A phenylalanine on a helix of shikimate kinase from Lactobacillales offers a binder an aromatic surface beside a run of glutamates, and the starting design, a three-helix minibinder of 65 residues, gathers several side chains around it. Nothing here is measured: structures and binding outcomes alike are computed.

Target sequence: MAKILIGFMGAGKSTVSRLLDPDFQDMDDIITEKIGMPIAAFFEKEGEDAFREIESETLSNLADSDSTVSTGGGVVESARNRDILAKNGETIYLKADFETLCKRIEADSNNVRPLFINNSRQEFKKIFDRRQALYEEAANIIIDVAGKTPQEIVEEIK

Starting binder: SERERRVRALAAEVIARVSEESGEFDSSYEKMSEALRILAELSPGVTEEERQEAMELLAEPFLLS

Predicted structure:
Amino acid sequence: MAKILIGFMGAGKSTVSRLLDPDFQDMDDIITEKIGMPIAAFFEKEGEDAFREIESETLSNLADSDSTVSTGGGVVESARNRDILAKNGETIYLKADFETLCKRIEADSNNVRPLFINNSRQEFKKIFDRRQALYEEAANIIIDVAGKTPQEIVEEIK
Amino acid sequence: SERERRVRALAAEVIARVSEESGEFDSSYEKMSEALRILAELSPGVTEEERQEAMELLAEPFLLS
């Protein structure tokens, strides 16, 4: 049974996943290898429905494994994916408030994510507000990350 | 670089347009589709490499994060 980490960008999914399991699986990397091109290019070429099918197929296969999995923040946008996540015994939502997420994203100068926050904070807030209920629906375990180190979060999961 | 700044500016304009045009309840998949349509409108005078880089930047907020 997989440990699957969900949450919004900046919540620390990859960092926590790596501490839990140095061989963790990054779902976006797996999708990229499977389709043989960048995800954005595939989405443009093949369309939304094709991407959602690959996304759900990949998630289902990972959920049937014993892996530790870091997911993209948008994985919960699909009702099929939410069903897979909710039925997985160890889906972990790393929860943070909007301001905490913005601060973490802005502090990461080596990531392209600050572009989004710096240029469309209102759009980021709309996405955040929409997804909060979806993460809570999909999760078996909810961990508030505010004021905690990645190691402290890992200890809560164990 | 000047190329990096141009690509980032293009992506930022697309994101701003999506924010103005998208519905409150549009999924991230729908927002990505709108972003790609807007990018196509803004692409005259942009190289294919720049367009592809902008698309990858746009996927981060809508699909990957």

Each round makes its swaps in the incumbent, the best binder so far. Swapped residues always belong to the binder.

## Round 1: positions 26, 28 and 62

In D26->H + S28->T + F62->I, the original D26 grazes target R130, S28 hydrogen-bonds to target E77 and R131, and F62 rests on target I127. Should these swaps be adopted, the target is predicted to be held far more weakly. No reliable binding geometry emerges; beta-branched side chains may fit poorly at the helical positions.

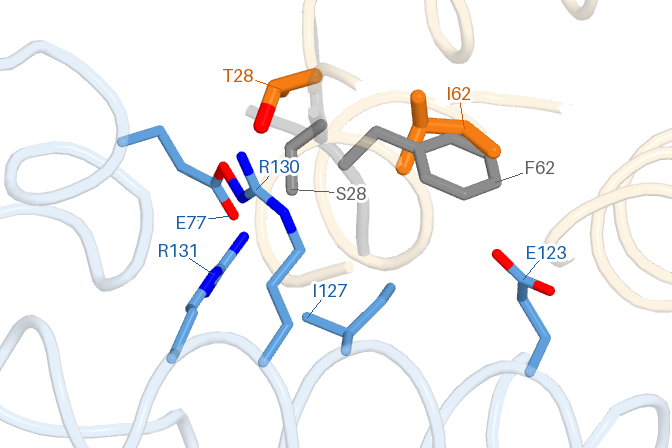
S28->T and F62->I on the incumbent's pose near target E77, I127 and R131, with old side chains gray, new ones orange and target residues blue. Throughout, dashed lines are the polar contacts of just the one model drawn; the discussion ignores those that don't recur across predictions.

## Round 2: positions 27 and 65

S27->N + S65->A changes a loop serine that brushes target E77 and R130, and the terminal serine, which hydrogen-bonds to target M9, R113 and R131. The computed verdict is strongly detrimental. The variant cannot be placed with confidence, so contacts offer no explanation.

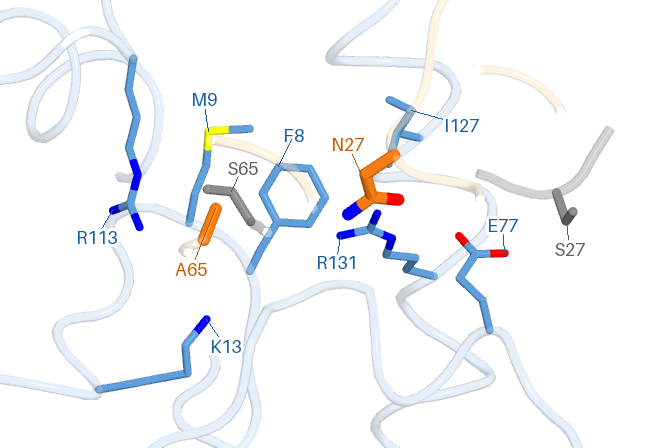
S65->A and S27->N on the incumbent's pose, near target M9, E77 and R113.

## Round 3: positions 57 and 62

L57->G + F62->V trims side chains that lie against target V112 and I127. According to the prediction, this variant binds far worse than the incumbent. Its position is uncertain, but lost nonpolar surface and a glycine loosening helix 3 are plausible causes.

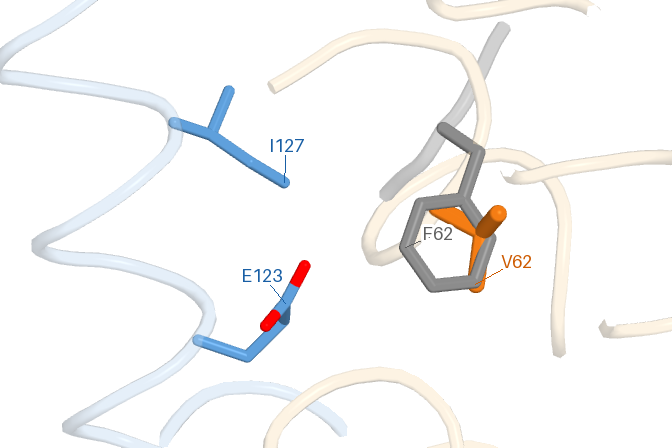
F62->V on the incumbent's pose, beside target E123 and I127.

## Round 4: positions 29, 51 and 63

The swaps are Y29->A + R51->A + L63->F. Binder Y29 nestles among target F43, E48, F51, R52, E77 and S78 and hydrogen-bonds to target E55; binder R51 pairs with target E44, and L63 meets target F43. This sequence is predicted to bind much more loosely. No dependable pose results, and emptying the tyrosine's niche is a likely, though not isolated, cause.

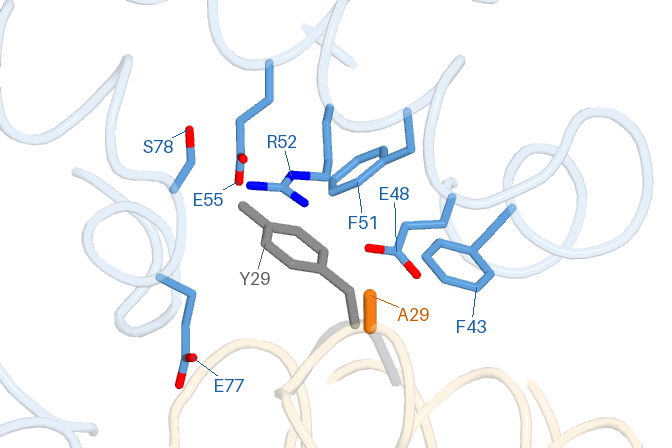
Y29->A on the incumbent's pose, among target F43, F51, R52 and E55.

## Round 5: positions 27, 36 and 63

S27->E + L36->R + L63->N replaces the loop serine near target E77 and leucines that cover target F43, with L36 also reaching target E44. Versus the incumbent, the variant is expected to bind far worse. Its placement is unresolved, but polar side chains probably make poor partners for that aromatic patch.

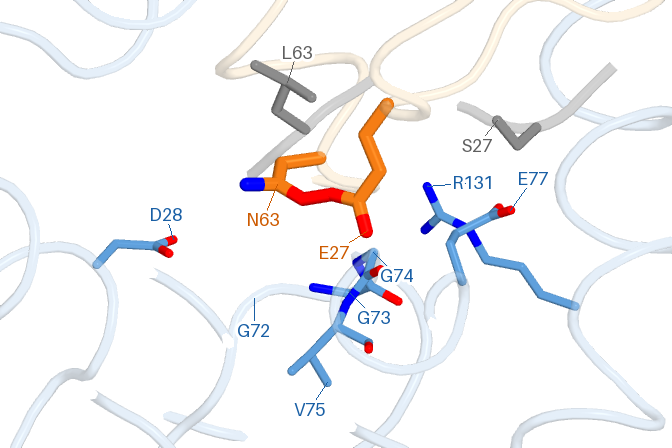
S27->E and L63->N on the incumbent's pose, near target G73, G74 and E77.

## Round 6: positions 27 and 31

S27->N + K31->L alters the same lightly engaged serine and a lysine salt-bridged to target E123. The calculation gives a large loss in affinity. Both new side chains only skim the target. Binder L64 gains a backbone hydrogen bond to target G73, but helix 1 loses contacts with target N119, S120 and K126, which may account for the decline.

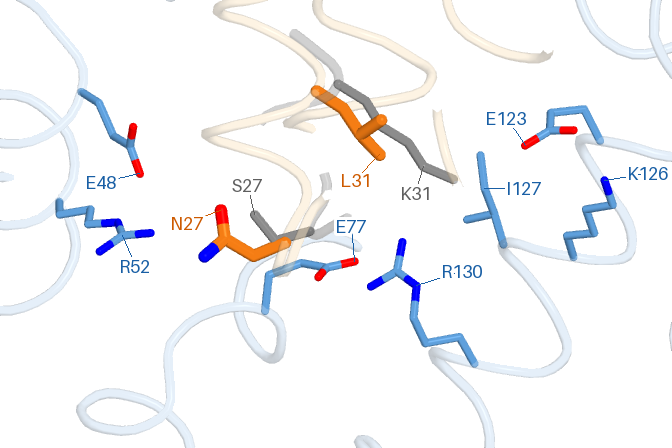
K31->L and S27->N near target E77, E123 and R130.

## Round 7: positions 51 and 56

R51->K + E56->H affects the salt bridge to target E44 and a contact with target P38. With these swaps, the target is expected to be held much more weakly. No trustworthy pose shows why, although keeping a positive charge at binder position 51 is evidently not enough here.

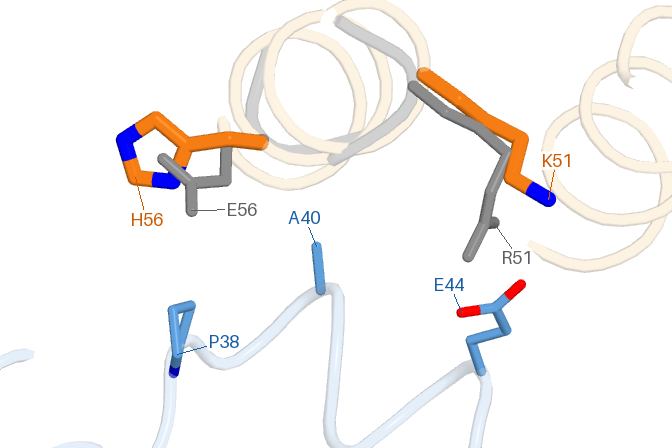
E56->H and R51->K on the incumbent's pose, near target P38, A40 and E44.

## Round 8: positions 11, 25 and 56

In A11->I + F25->Y + E56->D, the old A11 has no consistent partner, F25 grazes target R130, and E56 leans on target P38. The predicted verdict is sharply detrimental. The bound arrangement becomes uncertain, and these modest contacts do not explain so large a drop.

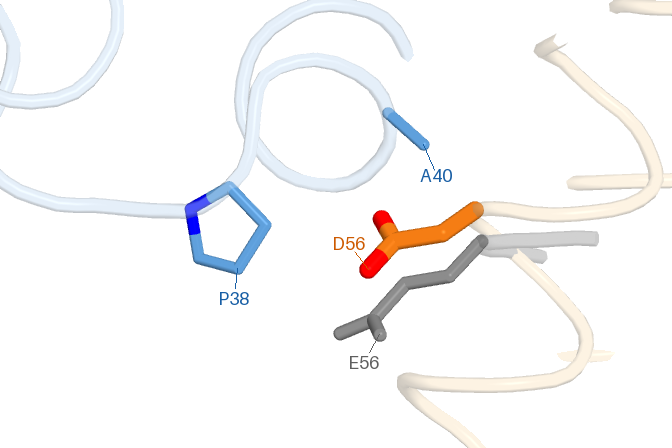
E56->D beside target P38 and A40.

## Round 9: positions 32 and 51

M32->L + R51->H changes a methionine lying on target F43 and the arginine paired with target E44. By prediction, the variant binds far worse than the incumbent. It lacks a reliable pose; histidine, shorter and mostly neutral, probably cannot sustain the salt bridge, and leucine may fit the ring differently.

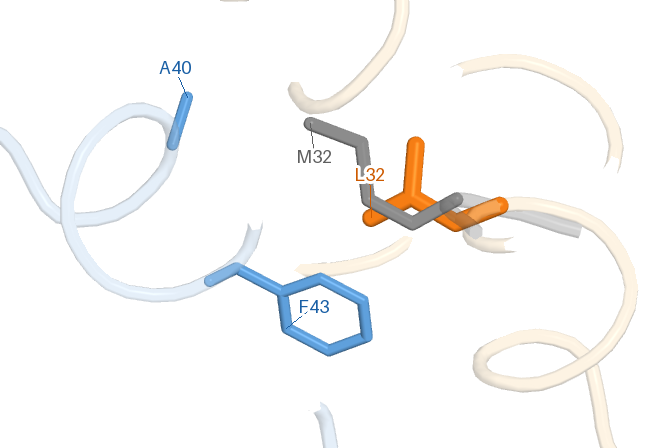
M32->L beside target A40 and F43.

## Round 10: positions 55, 56 and 65

M55->A + E56->S + S65->A shrinks residues that touch, respectively, target A40, A41 and E44; target P38; and target M9, R113 and R131. The sequence is modelled as binding more loosely. All the replacements make only glancing contact, and packing is lost between binder A59 and target A40 and between binder K31 and target E123. Binder F62 reaches target E123 and L63 bonds to the backbone of target G74, apparently too little to offset thinner packing along helix 3.

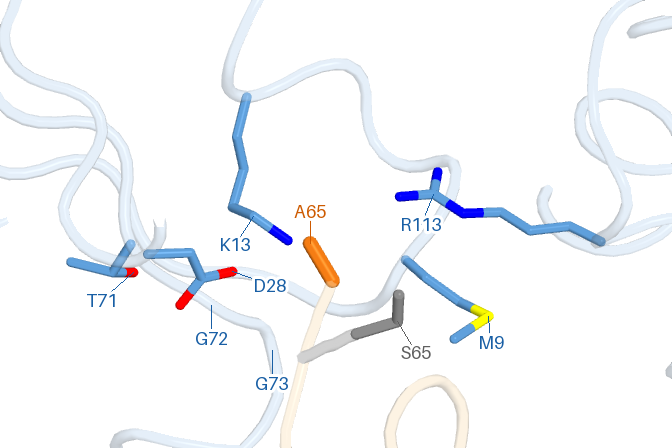
S65->A near target M9, K13, G73 and R113.

## Round 11: positions 27 and 55

S27->E + M55->A changes the serine bordering target E77 and the methionine covering target A40, A41 and E44. Versus the incumbent, predicted binding is far worse. With no secure placement, repulsion from target E77 and lost methionine packing remain conjectures.

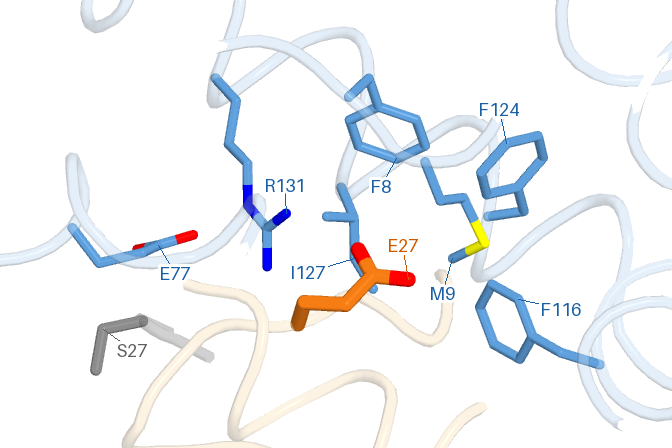
S27->E on the incumbent's pose, with target E77, I127 and R131.

## Round 12: positions 27 and 32

S27->A + M32->D replaces that peripheral serine and the methionine against target F43. The computed result is a large loss in affinity. No convincing complex forms in the model, plausibly because burying a carboxylate against an aromatic ring is costly.

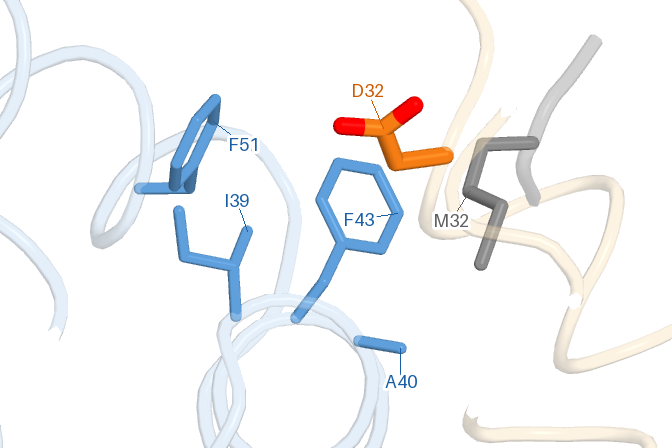
M32->D on the incumbent's pose, near target I39, F43 and F51.

## Round 13: positions 12, 31 and 60

In A12->L + K31->H + E60->D, the alanine touches target N119, while K31 and E60 form salt bridges with target E123 and R113. Should these swaps be made, the predicted hold on the target weakens greatly. The geometry is unresolved; leucine may crowd helix 1, or aspartate may fall short of target R113.

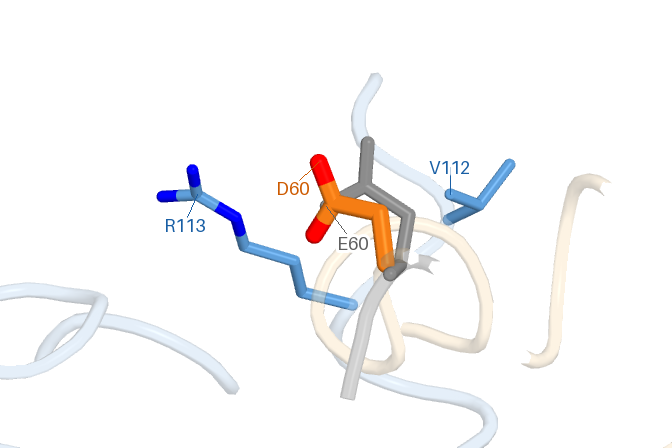
E60->D on the incumbent's pose, beside target V112 and R113.

## Round 14: positions 30, 31 and 33

E30->K + K31->R + S33->N reworks helix 2, where E30 brushes target E48, K31 pairs with target E123, and S33 skirts target F43 and E48. The modelled verdict is heavily detrimental. No pose is dependable, and the earlier contacts suggest no clear cause.

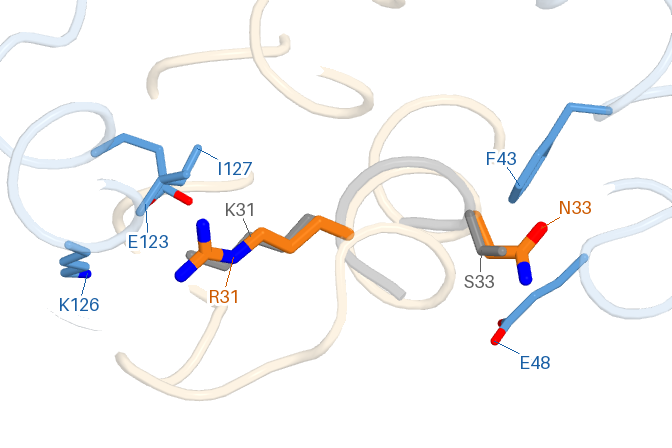
S33->N and K31->R on the incumbent's pose, near target F43, E48 and E123.

## Round 15: positions 28, 29 and 64

S28->Y + Y29->K + L64->Y replaces the serine bonded to target E77 and R131, the tyrosine bonded to target E55, and a leucine against target D28 and I39. According to the prediction, binding is far worse than the incumbent's, so the starting design still stands. Placement is uncertain, but tyrosine may be too bulky for the serine's site, and lysine probably cannot reproduce an aromatic ring's packing.

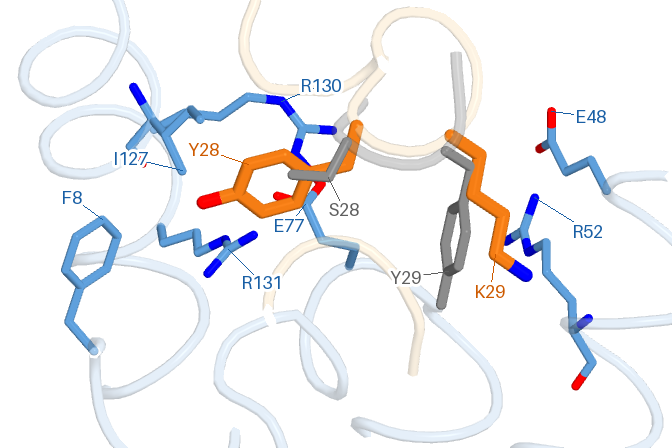
Y29->K and S28->Y on the incumbent's pose, near target E48, R52, E77 and R131.

## Round 16: positions 19 and 61

In S19->D + P61->H, the serine touches target E123 and makes a backbone hydrogen bond with target K126, while the proline sits against target F116. This sequence is predicted to bind much more tightly, and both swaps pass into the new incumbent.

Binder D19 forms a salt bridge with target K126, despite the nearby like charge of target E123, and H61 settles against target S120 and F124. Binder S33 gains a hydrogen bond to target E48, and the backbones of L63 and L64 bond to those of target G74 and G73. Binder R8, I15 and K31 give up packing against target L115, F116 and E123, respectively. Removing proline may let the end of helix 3 seat better while aspartate secures helix 1, but their contributions cannot be separated.

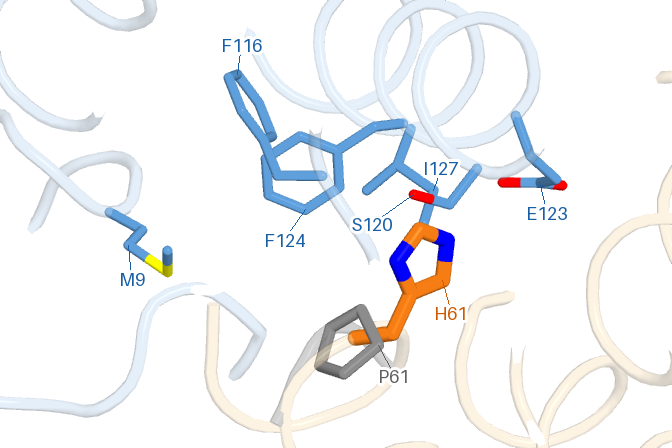
P61->H among target F116, S120 and F124.

## Round 17: positions 26, 29 and 59

D26->E + Y29->S + A59->F changes an aspartate grazing target R130, the tyrosine lodged by target F51, R52 and E55, and an alanine on target A40. Versus the incumbent, the variant is computed to bind far worse. Binder E26 stays peripheral, S29 hydrogen-bonds to target E48 and R52, and F59 spreads over target I39, A40 and F43. Hydrogen bonds from binder F25 to target R130 and from S33 to target E48 disappear. The new contacts probably cannot replace the tyrosine's broad packing.

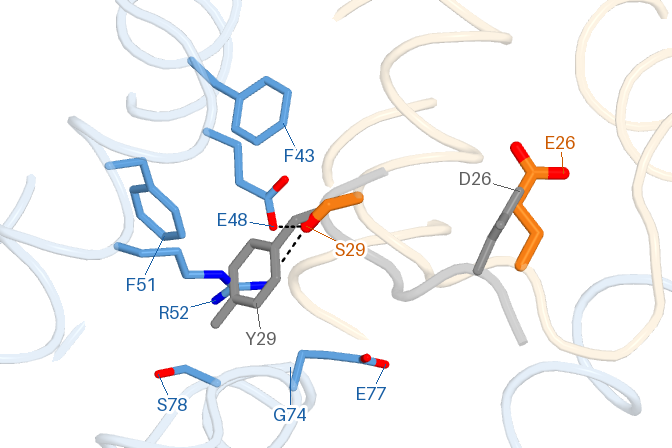
Y29->S and D26->E with target E48, F51, R52 and E77.

## Round 18: positions 8, 31 and 65

In R8->N + K31->Q + S65->A, the arginine touches target P114, the lysine pairs with target E123, and the serine lies against target M9 and F124, bonding to the former's backbone. The prediction is a gain in affinity, and all three swaps are carried forward.

Binder N8 and A65 keep their predecessors' contacts, while Q31 hydrogen-bonds to target R130, which loses its bond with binder F25. Binder H61 adds contact with target E123, and L63 with target F51. Glutamine may supply a polar link that leucine at that position could not, though no swap is isolated.

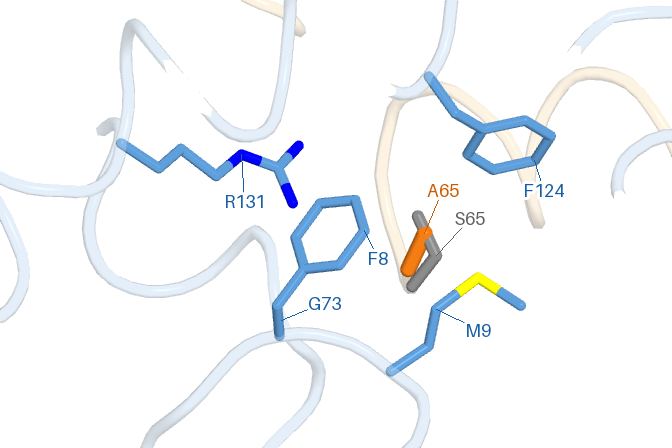
S65->A near target M9, G73 and F124.

## Round 19: positions 51, 62 and 65

R51->M + F62->L + A65->M replaces the arginine paired with target E44, the phenylalanine engaging target I127 and R131, and the alanine against target M9 and F124. Were these adopted, the target would be held far more weakly in the model, so the incumbent stays. No reliable pose remains; a lost charge, a missing ring or terminal crowding could each contribute.

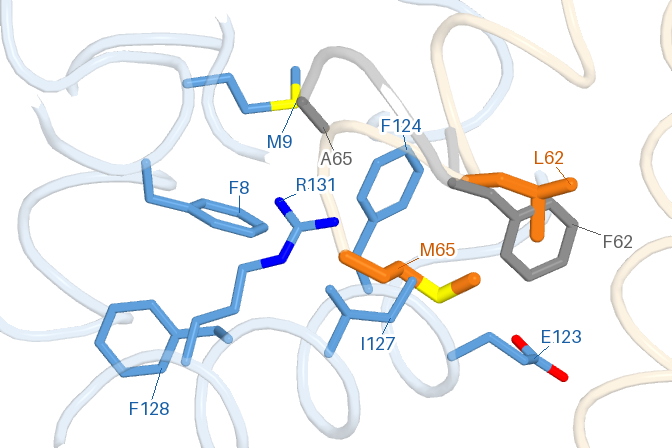
A65->M and F62->L on the incumbent's pose, near target M9, F124 and I127.

## What the predictions favor

The best design carries R8->N + S19->D + K31->Q + P61->H + S65->A. Its interface is confidently modelled, and it is predicted to bind far better than the start.

Final binder: SERERRVNALAAEVIARVDEESGEFDSSYEQMSEALRILAELSPGVTEEERQEAMELLAEHFLLA

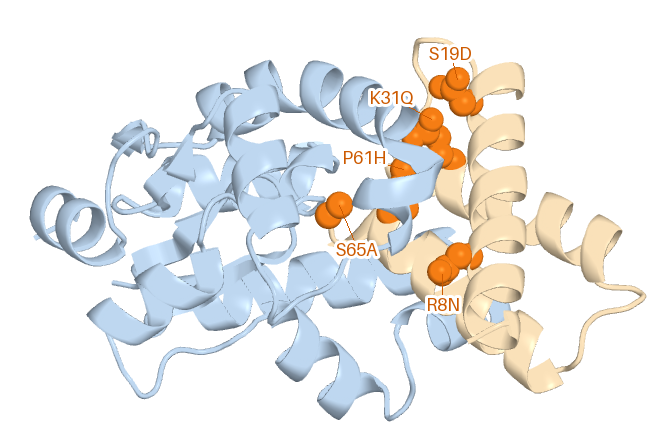
The final complex, with the target pale blue, the binder pale orange and side chains that differ from the start as orange spheres.

Because swaps always come in groups, preferences at single positions are inferences. On binder helix 2, the predictions favor a small hydrogen-bonding serine at 28 for target E77 and R131, tyrosine at 29 for the niche by target E55, and glutamine at 31 for target R130. Target F43 is best met by nonpolar side chains at binder 32, 36 and 63. Charged partners suit other parts of the site: binder D19 for target K126, R51 for target E44, and E60 for target R113.

Along binder helix 3 and its tail, the predictions favor methionine at 55 against target A40, histidine over proline at 61, phenylalanine at 62 against target I127, and a small residue at 65, with the terminal backbone free to bond to target M9, G73 and G74. They disfavor shrinking the binder's aromatics at 29 and 62, placing charge against target F43, and replacing binder R51, even with lysine.